# Mutational analysis of an antibody Fv against a bacterial XRE family regulator

An isoleucine near the end of a helix is the landmark of this site, with tyrosines earlier in the helix and an aspartate in the loop beyond. The target is a bacterial XRE family transcriptional regulator, possibly one domain of it, and the binder is an antibody Fv. All structures and binding outcomes here are computed, and none comes from an assay.

Target sequence: MMTTKISEIISKYRGDKSLRDFATDLSEKMPESISHQTIKNWEEGIKPQYYTILAIFITYDDWRGAFALEILRVLKPELYKPDPIKSA

Starting Fv: VH: QVQLQQSGPELVRPGVSVKISCKGSGYTSEVPFIHWVKQSHAESLEWIGVIVLEFGLTNYNQKFKDKATMTVDISSSTAYLELARLTSEDSAIYYCARGHVFERFFIYWGQGTLVTVSS VL: DIVMTQTPKFLLVSAGDKVTITCKASQSVDKYLTWYQQKPGQSPKLLIYYASNRYAGVPDRFTGSGYGTDFTFTISTVQAEDLAVYFCQQSYRLPLTFGGGTKVEIK

Computed backbone of the complex, before any changes:
């Protein structure tokens, strides 16, 4: 089937919103707009650009930041591993 | 071992600018978020903002947006904090700091850079 | 901005005493509360993250608890080397904000 971890995360945070409304919410404070087609592409298996997801994460401290963090864990799982000093 | 090495102390006159540096070394993660923190006196810590070294993306505490400019030099893993139009209220120790990847609490702190603004 | 109100501002204690410091947030910060120690002339040092998790290498006498708006930091048996200023910090919302600090002195 076409479902990916990214598609599941998008569904979780989008809820009942249209792709256009979701894209509008993500774009609110961003230097460049994120189109609904971009969101659809992500759902269909095109990897989000790392820069774009980092920009969302650093811009928002609400559900949009949480959304970006979950996407980052999928894009860069190796970066999320505990710091060796912290885990000792 | 992860280390953040800051530039030395600055003694400056009011009205000028100062630019302090924070050079990172020893970490295994490739996406460092560098935070800047002002300590005006022993019991006053204020978050200035965060910069992403790889891309120069920033988020500023609104209180500092007209005072501080954060920049990076990716090739040298160095972050910079520029403070403009200095007054005596800007006299403080300035720290760079970072956590584990995306965490917003700080494991690693620079040694601090003392900025003294005197007439 | 989330205001972090830290009490007391100052403690003078004897070695072996229990130290208790509180931090109250003006709105919920969930578990995202951190405690730092800053010894004279040094940078802050991480002790406790996520309210109650002791960072690696931090002695057992340092503990934290709390959730939401009310947080407590405890040194069970204070030692001479614990002379420092202690800070809480919330990492739930931007801007990140710190408590006003608690200076602990050992007589």
């Amino acid at each position: 089937m076409m479902t990916t971890k990214i598609s599941e995360i998008i569904s979780k945070y989008r809820g009942d919103k249209s792709l256009r409304d979701f894209a509008t919410d993500l774009s609110e404070k961003m230097p460049e707009s994120i189109s609904h087609q971009t969101i659809k592409n992500w759902e269909e298996g095109i990897k989000p650009q790392y820069y774009t997801i980092l920009a969302i994460f650093i811009t928002y401290d609400d559900w949009r930041g949480a959304f970006a963090l979950e996407i980052l864990r999928v894009l860069k799982p190796e970066l999320y591993k505990p710091d060796p000093i912290k885990s000792a | 071992q992860v280390q953040l090495q800051q530039s030395g102390p600055e003694l400056v006159r009011p009205g000028v600018s100062v630019k302090i540096s924070c050079k990172g070394s020893g970490y295994t993660s490739e996406v460092p978020f560098i935070h800047w923190v002002k300590q005006s006196h022993a019991e006053s810590l204020e978050w200035i903002g965060v910069i992403v070294l790889e891309f120069g993306l920033t988020n500023y505490n609104q209180k500092f947006k007209d005072k501080a400019t954060m920049t990076v030099d990716i090739s040298s893993s160095t972050a910079y904090l520029e403070l403009a139009r200095l007054t005596s209220e800007d006299s403080a120790i300035y720290y760079c700091a970072r956590g584990h990847v995306f965490e917003r609490f700080f494991i690693y702190w620079g040694q601090g850079t003392l900025v003294t603004v005197s007439s | 901005d989330i205001v972090m109100t830290q009490t007391p501002k100052f403690l003078l204690v004897s070695a072996g005493d229990k130290v208790t410091i509180t931090c109250k947030a003006s709105q919920s910060v969930d578990k995202y509360l951190t405690w730092y120690q800053q010894k004279p002339g040094q940078s802050p040092k991480l002790l406790i993250y996520y309210a109650s998790n002791r960072y690696a290498g931090v002695p057992d006498r340092f503990t934290g608890s709390g959730y939401g708006t009310d947080f407590t930091f405890t040194i069970s048996t204070v030692q001479a080397e614990d002379l420092a200023v202690y800070f809480c910090q919330q990492s739930y919302r931007l801007p990140l904000t710190f408590g006003g600090g608690t200076k602990v002195e050992i007589k």

Binder residues are marked HC (heavy chain) or LC (light chain) and numbered sequentially along each chain; unmarked residues belong to the target. Initially, CDR-H2 lies along the helix from Tyr50 to Ile58, CDR-H3 reaches Phe57, Leu69 and the C-terminal tail, and CDR-L3 meets Asp61. Each mutant is compared with the parent sequence, the best design so far.

## 1. HC Glu54→Pro / HC Leu57→Ser

In CDR-H2, HC Glu54 grazes Tyr50, while HC Leu57 rests against Tyr51, Leu54, Ala55 and Ile58. The predicted effect of mutating both is a severe impairment. No reliable binding mode emerges. Serine probably covers too little of this hydrophobic face, and proline may distort the loop.

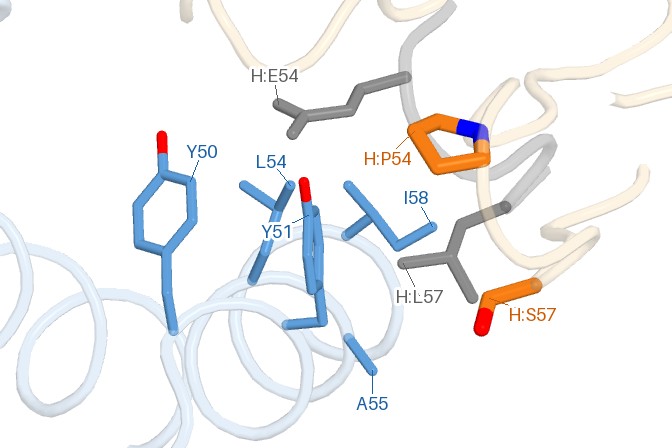
HC Glu54→Pro / HC Leu57→Ser beside the Tyr50–Ile58 helix, with old side chains gray, new ones orange and target residues blue. Dashes in these pictures mark polar contacts in a single prediction; only those that persist from model to model count as bonds in the text.

## 2. HC Val101→Gly / LC Leu94→Arg

HC Val101 in CDR-H3 touches Leu79; LC Leu94 in CDR-L3 meets Asp61 through packing and a backbone hydrogen bond. With these mutations, predicted binding gets better, and the mutant becomes the parent sequence.

The glycine makes no lasting contact. The arginine keeps the leucine's interactions, packs against Ile58, forms a salt bridge with Asp61 and hydrogen-bonds to the backbone of Phe57, Ile58 and Tyr60. HC Arg104 also pairs with Asp61, while HC His100 and LC Arg93 lose hydrogen bonds. Positive charge plausibly suits the carbonyls exposed at a helix end, although the glycine may contribute too.

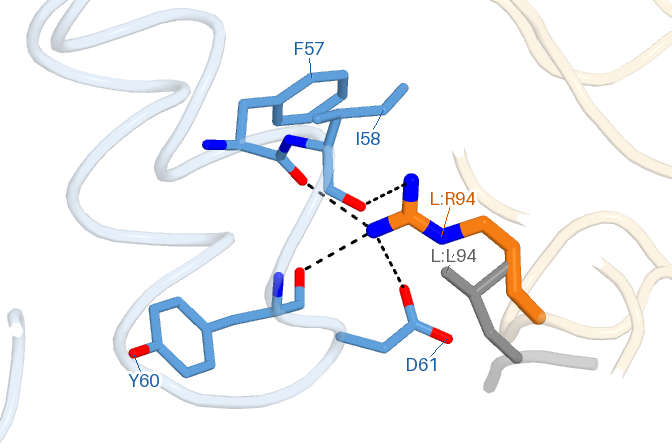
LC Leu94→Arg with Phe57, Ile58, Tyr60 and Asp61.

## 3. HC His100→Glu / LC Ser91→Asp

HC His100 in CDR-H3 brushes Asp83, and LC Ser91 in CDR-L3 has no stable contact. In silico, the pair should leave affinity essentially unchanged, so the parent stays. The glutamate forms a salt bridge with Lys81, while the aspartate remains unengaged. Burying new charge may cost as much as the bridge returns.

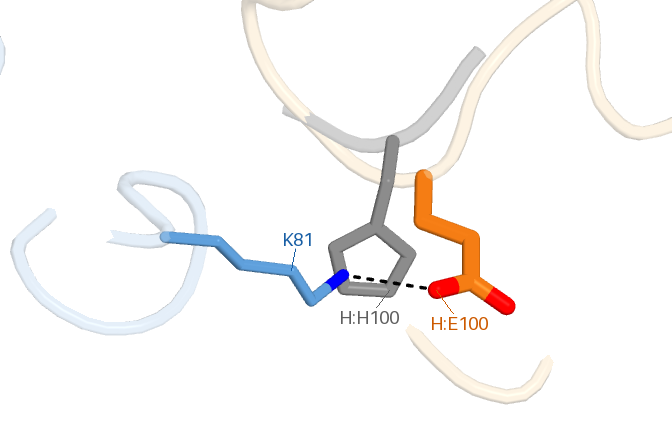
HC His100→Glu near Lys81, with the old binder overlaid on the new pose.

## 4. HC Val52→Ile / HC Phe55→Tyr

Within CDR-H2, HC Val52 only just reaches Leu54 and Ile58, and HC Phe55 lies against Tyr50, Tyr51 and Leu54. The mutant's computed affinity comes out about even, and the parent is retained. Isoleucine packs more fully, and tyrosine preserves the ring's contacts. Both changes may be mild, or their effects may cancel.

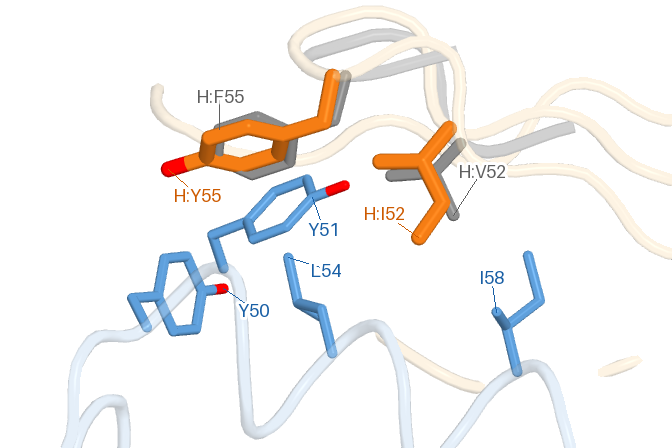
HC Val52→Ile / HC Phe55→Tyr with Tyr50, Tyr51, Leu54 and Ile58.

## 5. HC Thr58→Asp / LC Arg93→Tyr

HC Thr58 in CDR-H2 skims Ile58, and LC Arg93 in CDR-L3 leans on Asp61. The model reads these mutations as a probable impairment. Both contacts persist, but HC Leu57 loses Tyr51. Removing positive charge beside Asp61 could be responsible, as could a disturbed CDR-H2.

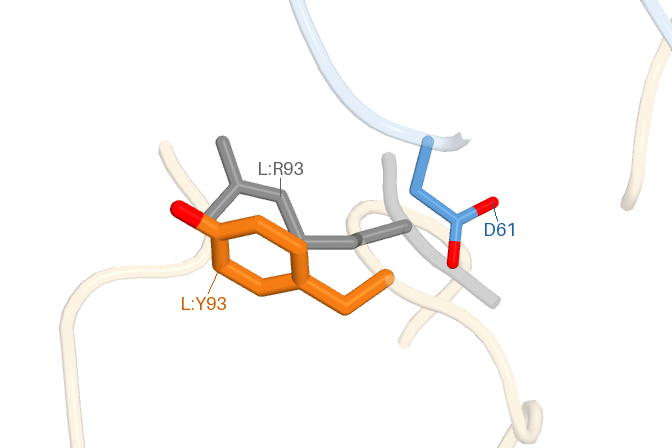
LC Arg93→Tyr beside Asp61.

## 6. HC Phe55→Tyr / LC Arg94→Leu

HC Phe55 covers Tyr50, Tyr51 and Leu54, while LC Arg94 ties the helix end to Asp61. For this pair, modelled binding gets worse. Tyrosine again keeps the ring's contacts, but leucine retains only packing and a backbone hydrogen bond with Asp61, and HC Arg104 loses its salt bridge. Since the tyrosine was tolerated in mutant 4, losing the arginine is the likelier cause.

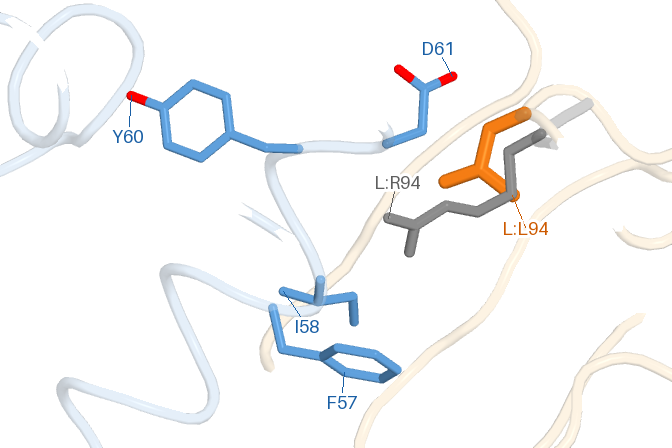
LC Arg94→Leu with Phe57, Ile58, Tyr60 and Asp61.

## 7. HC Thr58→Pro / LC Ala56→Leu

HC Thr58 lightly touches Ile58, as LC Ala56, by CDR-L2, does Ile85. The calculation suggests that these mutations should lower affinity. Neither new residue holds a contact, and HC Leu57 loses Leu54. As in mutant 5, replacing the threonine may unsettle the neighboring leucine.

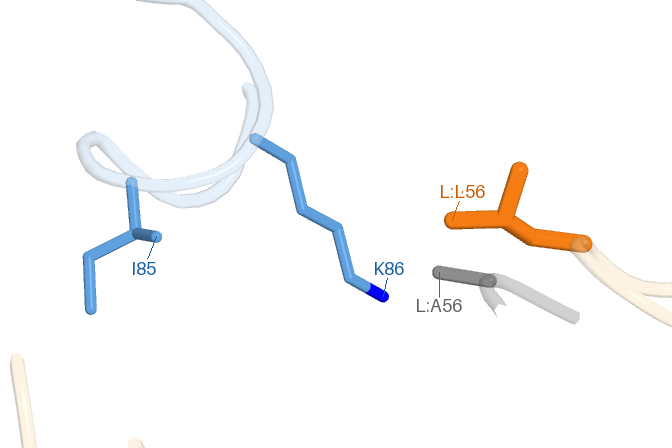
LC Ala56→Leu near Ile85 and Lys86.

## 8. HC Leu57→Phe / HC Asn59→His

HC Leu57 spans the helix from Tyr51 to Ile58, and HC Asn59, also in CDR-H2, hydrogen-bonds to the Ile58 backbone. In predicted affinity, the mutant falls behind the parent. Histidine keeps that bond, but phenylalanine misses Tyr51. A flat ring may fit here less well than branched leucine, despite new contacts from HC Val52 to Ile58 and LC Tyr49 to Asp83.

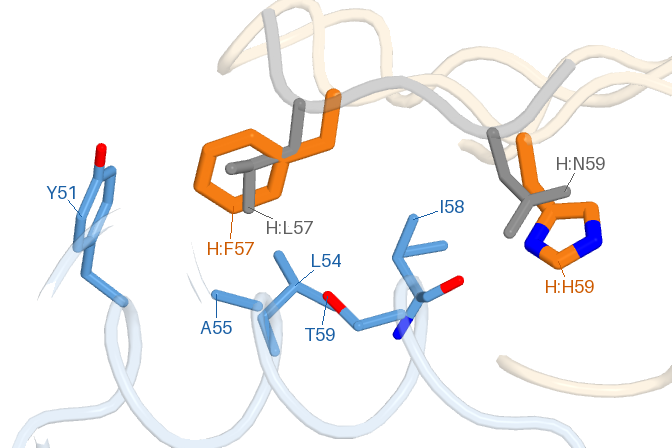
HC Leu57→Phe / HC Asn59→His with Tyr51, Leu54, Ala55, Ile58 and Thr59.

## 9. HC Phe55→Pro / HC Tyr108→Ile

HC Phe55 sits on Tyr50, Tyr51 and Leu54, whereas HC Tyr108 in CDR-H3 has no persistent contact. A major impairment is predicted. Proline reaches only Tyr51 and the isoleucine stays unengaged, though HC Val52 gains Ile58. Lost aromatic coverage and a constrained backbone are plausible causes.

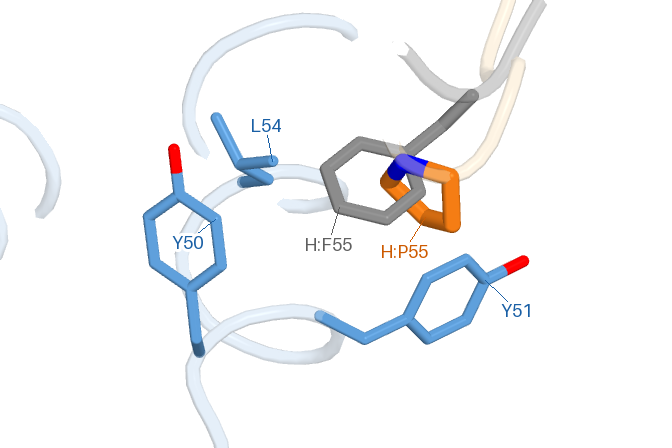
HC Phe55→Pro with Tyr50, Tyr51 and Leu54.

## 10. HC Val50→Ala / HC Asn59→Lys

Both CDR-H2 residues engage Ile58, HC Val50 by packing and HC Asn59 through a hydrogen bond to its backbone. Here, computed binding weakens. Alanine scarcely reaches Ile58. Lysine trades the hydrogen bond for packing on Ile58 and a salt bridge with Asp61, and LC Arg94 loses its backbone bond to that aspartate. Another cation may crowd the site while the smaller alanine leaves a gap.

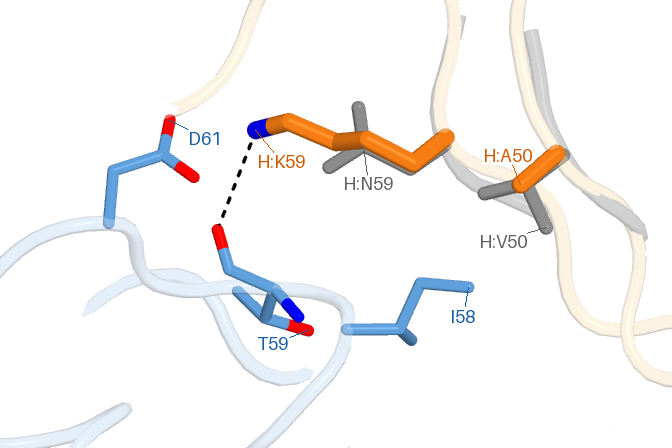
HC Val50→Ala / HC Asn59→Lys with Ile58, Thr59 and Asp61.

## 11. HC Val52→Ile / HC His100→Glu

HC Val52 makes marginal contact with Leu54 and Ile58, and HC His100 with Asp83. In silico, the combination should raise affinity, and it becomes the parent sequence.

Isoleucine's extra carbon fills in against Leu54 and Ile58. The glutamate packs on Pro84 instead of pairing with Lys81, and HC Glu103 joins it. Each mutation appeared earlier in a neutral pair, so small gains may add up here, or their former partners may have masked a benefit.

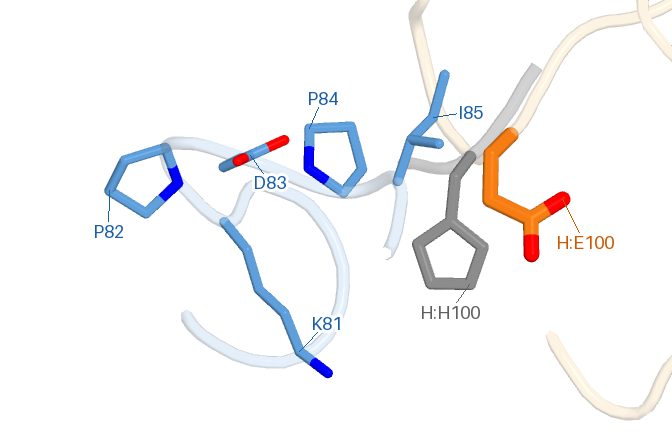
HC His100→Glu beside the tail from Lys81 to Ile85.

## 12. HC Leu57→Tyr / LC Arg93→Lys

HC Leu57 contacts Tyr51, Leu54, Ala55 and Ile58; LC Arg93 rests on Asp61. The mutant's expected affinity comes out far behind. Lysine still touches Asp61, but tyrosine keeps only Ala55. The Fv shifts, releasing Pro84 and bringing HC Phe33 onto Leu54 and HC Phe102 onto Leu72. The ring may be too bulky, although the lysine cannot be excluded.

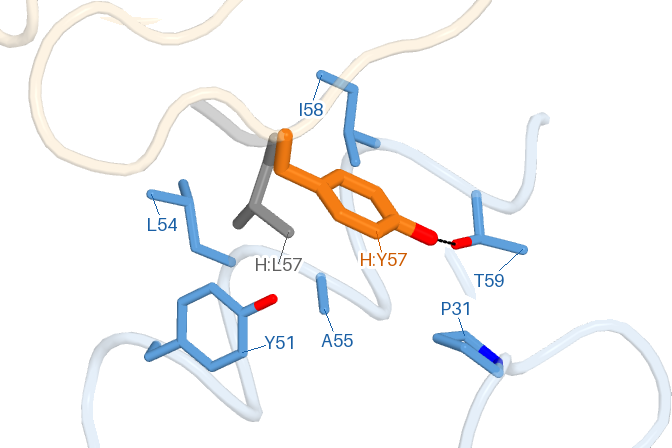
HC Leu57→Tyr with Pro31, Tyr51, Leu54, Ala55, Ile58 and Thr59.

## 13. HC Phe55→Asp / HC Leu57→Ser

Together, HC Phe55 and HC Leu57 cover the helix face from Tyr50 to Ile58. The modelled verdict on replacing them is a severe impairment. No dependable pose is found, presumably because small polar side chains cannot bury this hydrophobic surface.

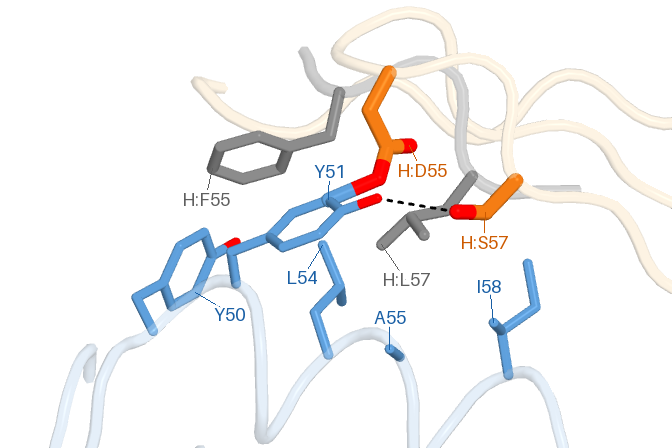
HC Phe55→Asp / HC Leu57→Ser with Tyr50, Tyr51, Leu54, Ala55 and Ile58.

## 14. HC Phe102→Tyr / HC Arg104→Tyr

In CDR-H3, HC Phe102 nestles among Phe57, Leu69 and Tyr80, and HC Arg104 forms a salt bridge with Asp61. With tyrosine at both positions, predicted binding gets worse. HC Tyr102 keeps the packing and adds hydrogen bonds to Arg73 and the Lys81 backbone, but HC Tyr104 merely grazes Phe57. Losing the salt bridge, along with contacts to Pro84 and Ile85, probably outweighs those gains.

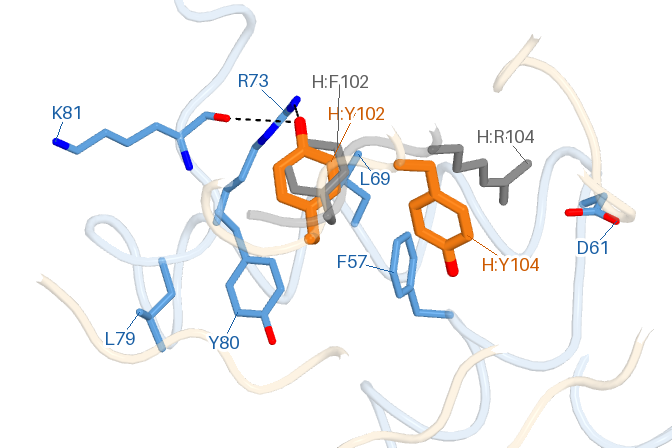
HC Phe102→Tyr / HC Arg104→Tyr with Phe57, Asp61, Leu69, Arg73, Tyr80 and Lys81.

## 15. HC Phe105→Tyr / LC Arg94→Phe

HC Phe105 in CDR-H3 packs against Ile85, while LC Arg94 bonds to Asp61 and the backbone of Ile58 and Tyr60. By calculation, these mutations should lower affinity sharply. The tyrosine leaves Ile85, and the phenylalanine touches only Ile58. The pose moves, losing Pro84 and the HC Arg104 salt bridge. As with leucine, a nonpolar side chain apparently cannot replace the arginine's polar network.

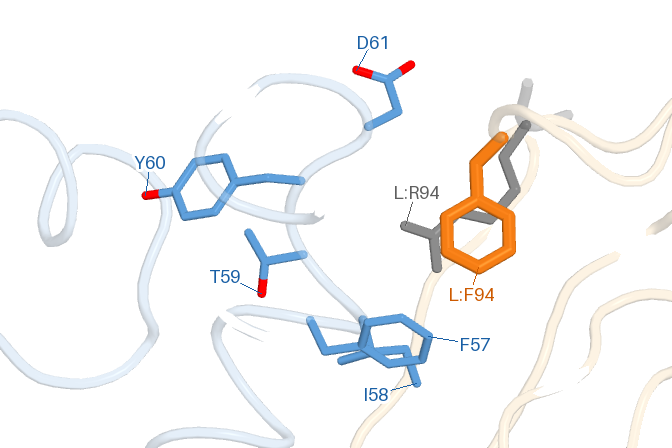
LC Arg94→Phe with the segment from Phe57 to Asp61.

## 16. HC Phe55→Ile / LC Arg93→Lys

HC Phe55 lies across Tyr50, Tyr51 and Leu54, and LC Arg93 adjoins Asp61. Against the parent, predicted affinity ends up much lower. Lysine maintains its contact, but isoleucine reaches only Tyr51. The binder shifts, Pro84 is released and HC Leu57 loses Leu54. Hydrophobicity without a ring may be insufficient, but mutant 12 shares the lysine and also shifts, so that mutation remains suspect.

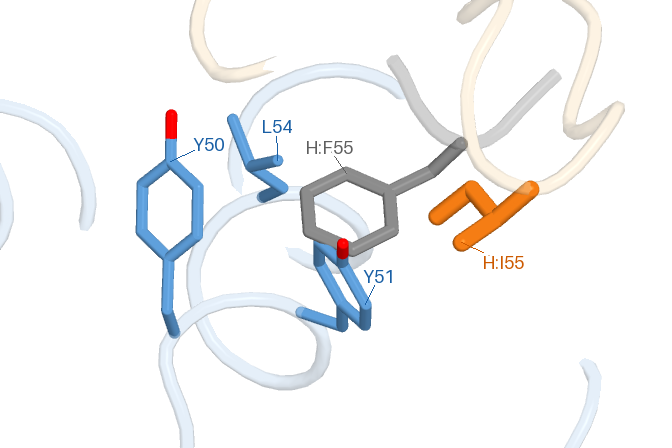
HC Phe55→Ile with Tyr50, Tyr51 and Leu54.

## 17. HC Ser29→Arg / HC Ile52→Phe

HC Ser29 in CDR-H1 brushes Leu79, and HC Ile52 packs against Leu54 and Ile58. The prediction for this pair is a large impairment. Arginine finds no stable partner, and phenylalanine keeps the isoleucine's contacts, while HC Glu100 and HC Glu103 lose Pro84. Crowding by the ring is possible, but the contacts do not explain so large a loss.

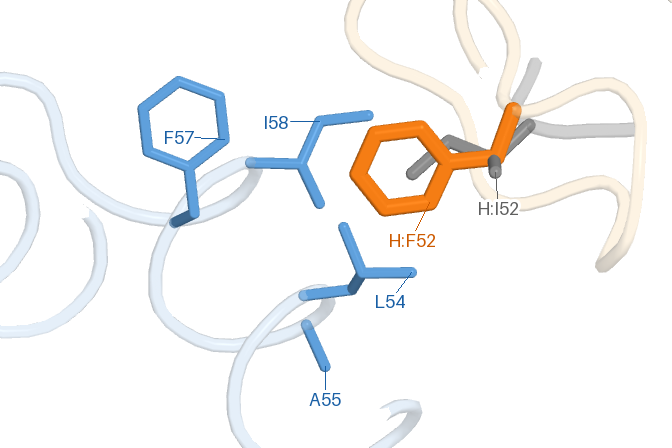
HC Ile52→Phe with Leu54, Ala55, Phe57 and Ile58.

## What the target wants from a binder

The best design is mutant 11, which carries HC Val52→Ile / HC His100→Glu / HC Val101→Gly / LC Leu94→Arg. It is predicted to bind far better than the starting Fv, through a confidently modelled interface.

Final Fv: VH: QVQLQQSGPELVRPGVSVKISCKGSGYTSEVPFIHWVKQSHAESLEWIGVIILEFGLTNYNQKFKDKATMTVDISSSTAYLELARLTSEDSAIYYCARGEGFERFFIYWGQGTLVTVSS VL: DIVMTQTPKFLLVSAGDKVTITCKASQSVDKYLTWYQQKPGQSPKLLIYYASNRYAGVPDRFTGSGYGTDFTFTISTVQAEDLAVYFCQQSYRRPLTFGGGTKVEIK

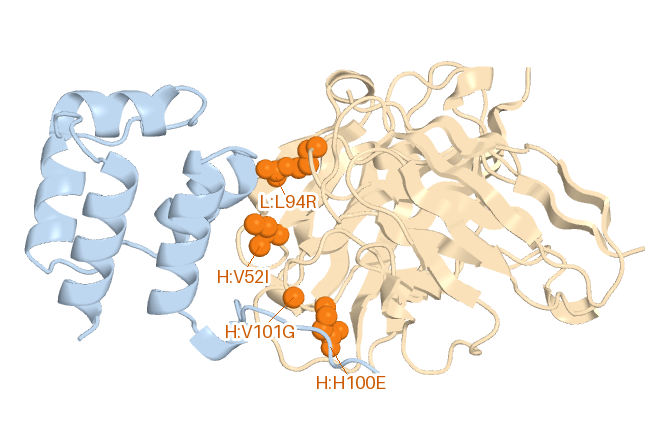
The final complex, with the target pale blue, the binder pale orange and side chains that differ from the start as orange spheres.

Along the Tyr50–Ile58 helix, the predictions favor closely fitted hydrophobic cover: an aromatic ring at HC 55, leucine at HC 57, and valine and isoleucine at HC 50 and 52, with HC Asn59 bonding to the backbone. Around the helix end and Asp61, they favor arginines, most clearly at LC 94 and probably at HC 104 and LC 93. HC Phe102 supplies a ring among Phe57, Leu69 and Tyr80, while HC Glu100, HC Glu103 and HC Phe105 rest on Pro84 and Ile85.

They disfavor proline in CDR-H2, small polar residues at HC 55 or 57, rings at HC 52 or 57, and nonpolar replacements for LC Arg94. Because every mutation was tested in a pair, these preferences remain inferences.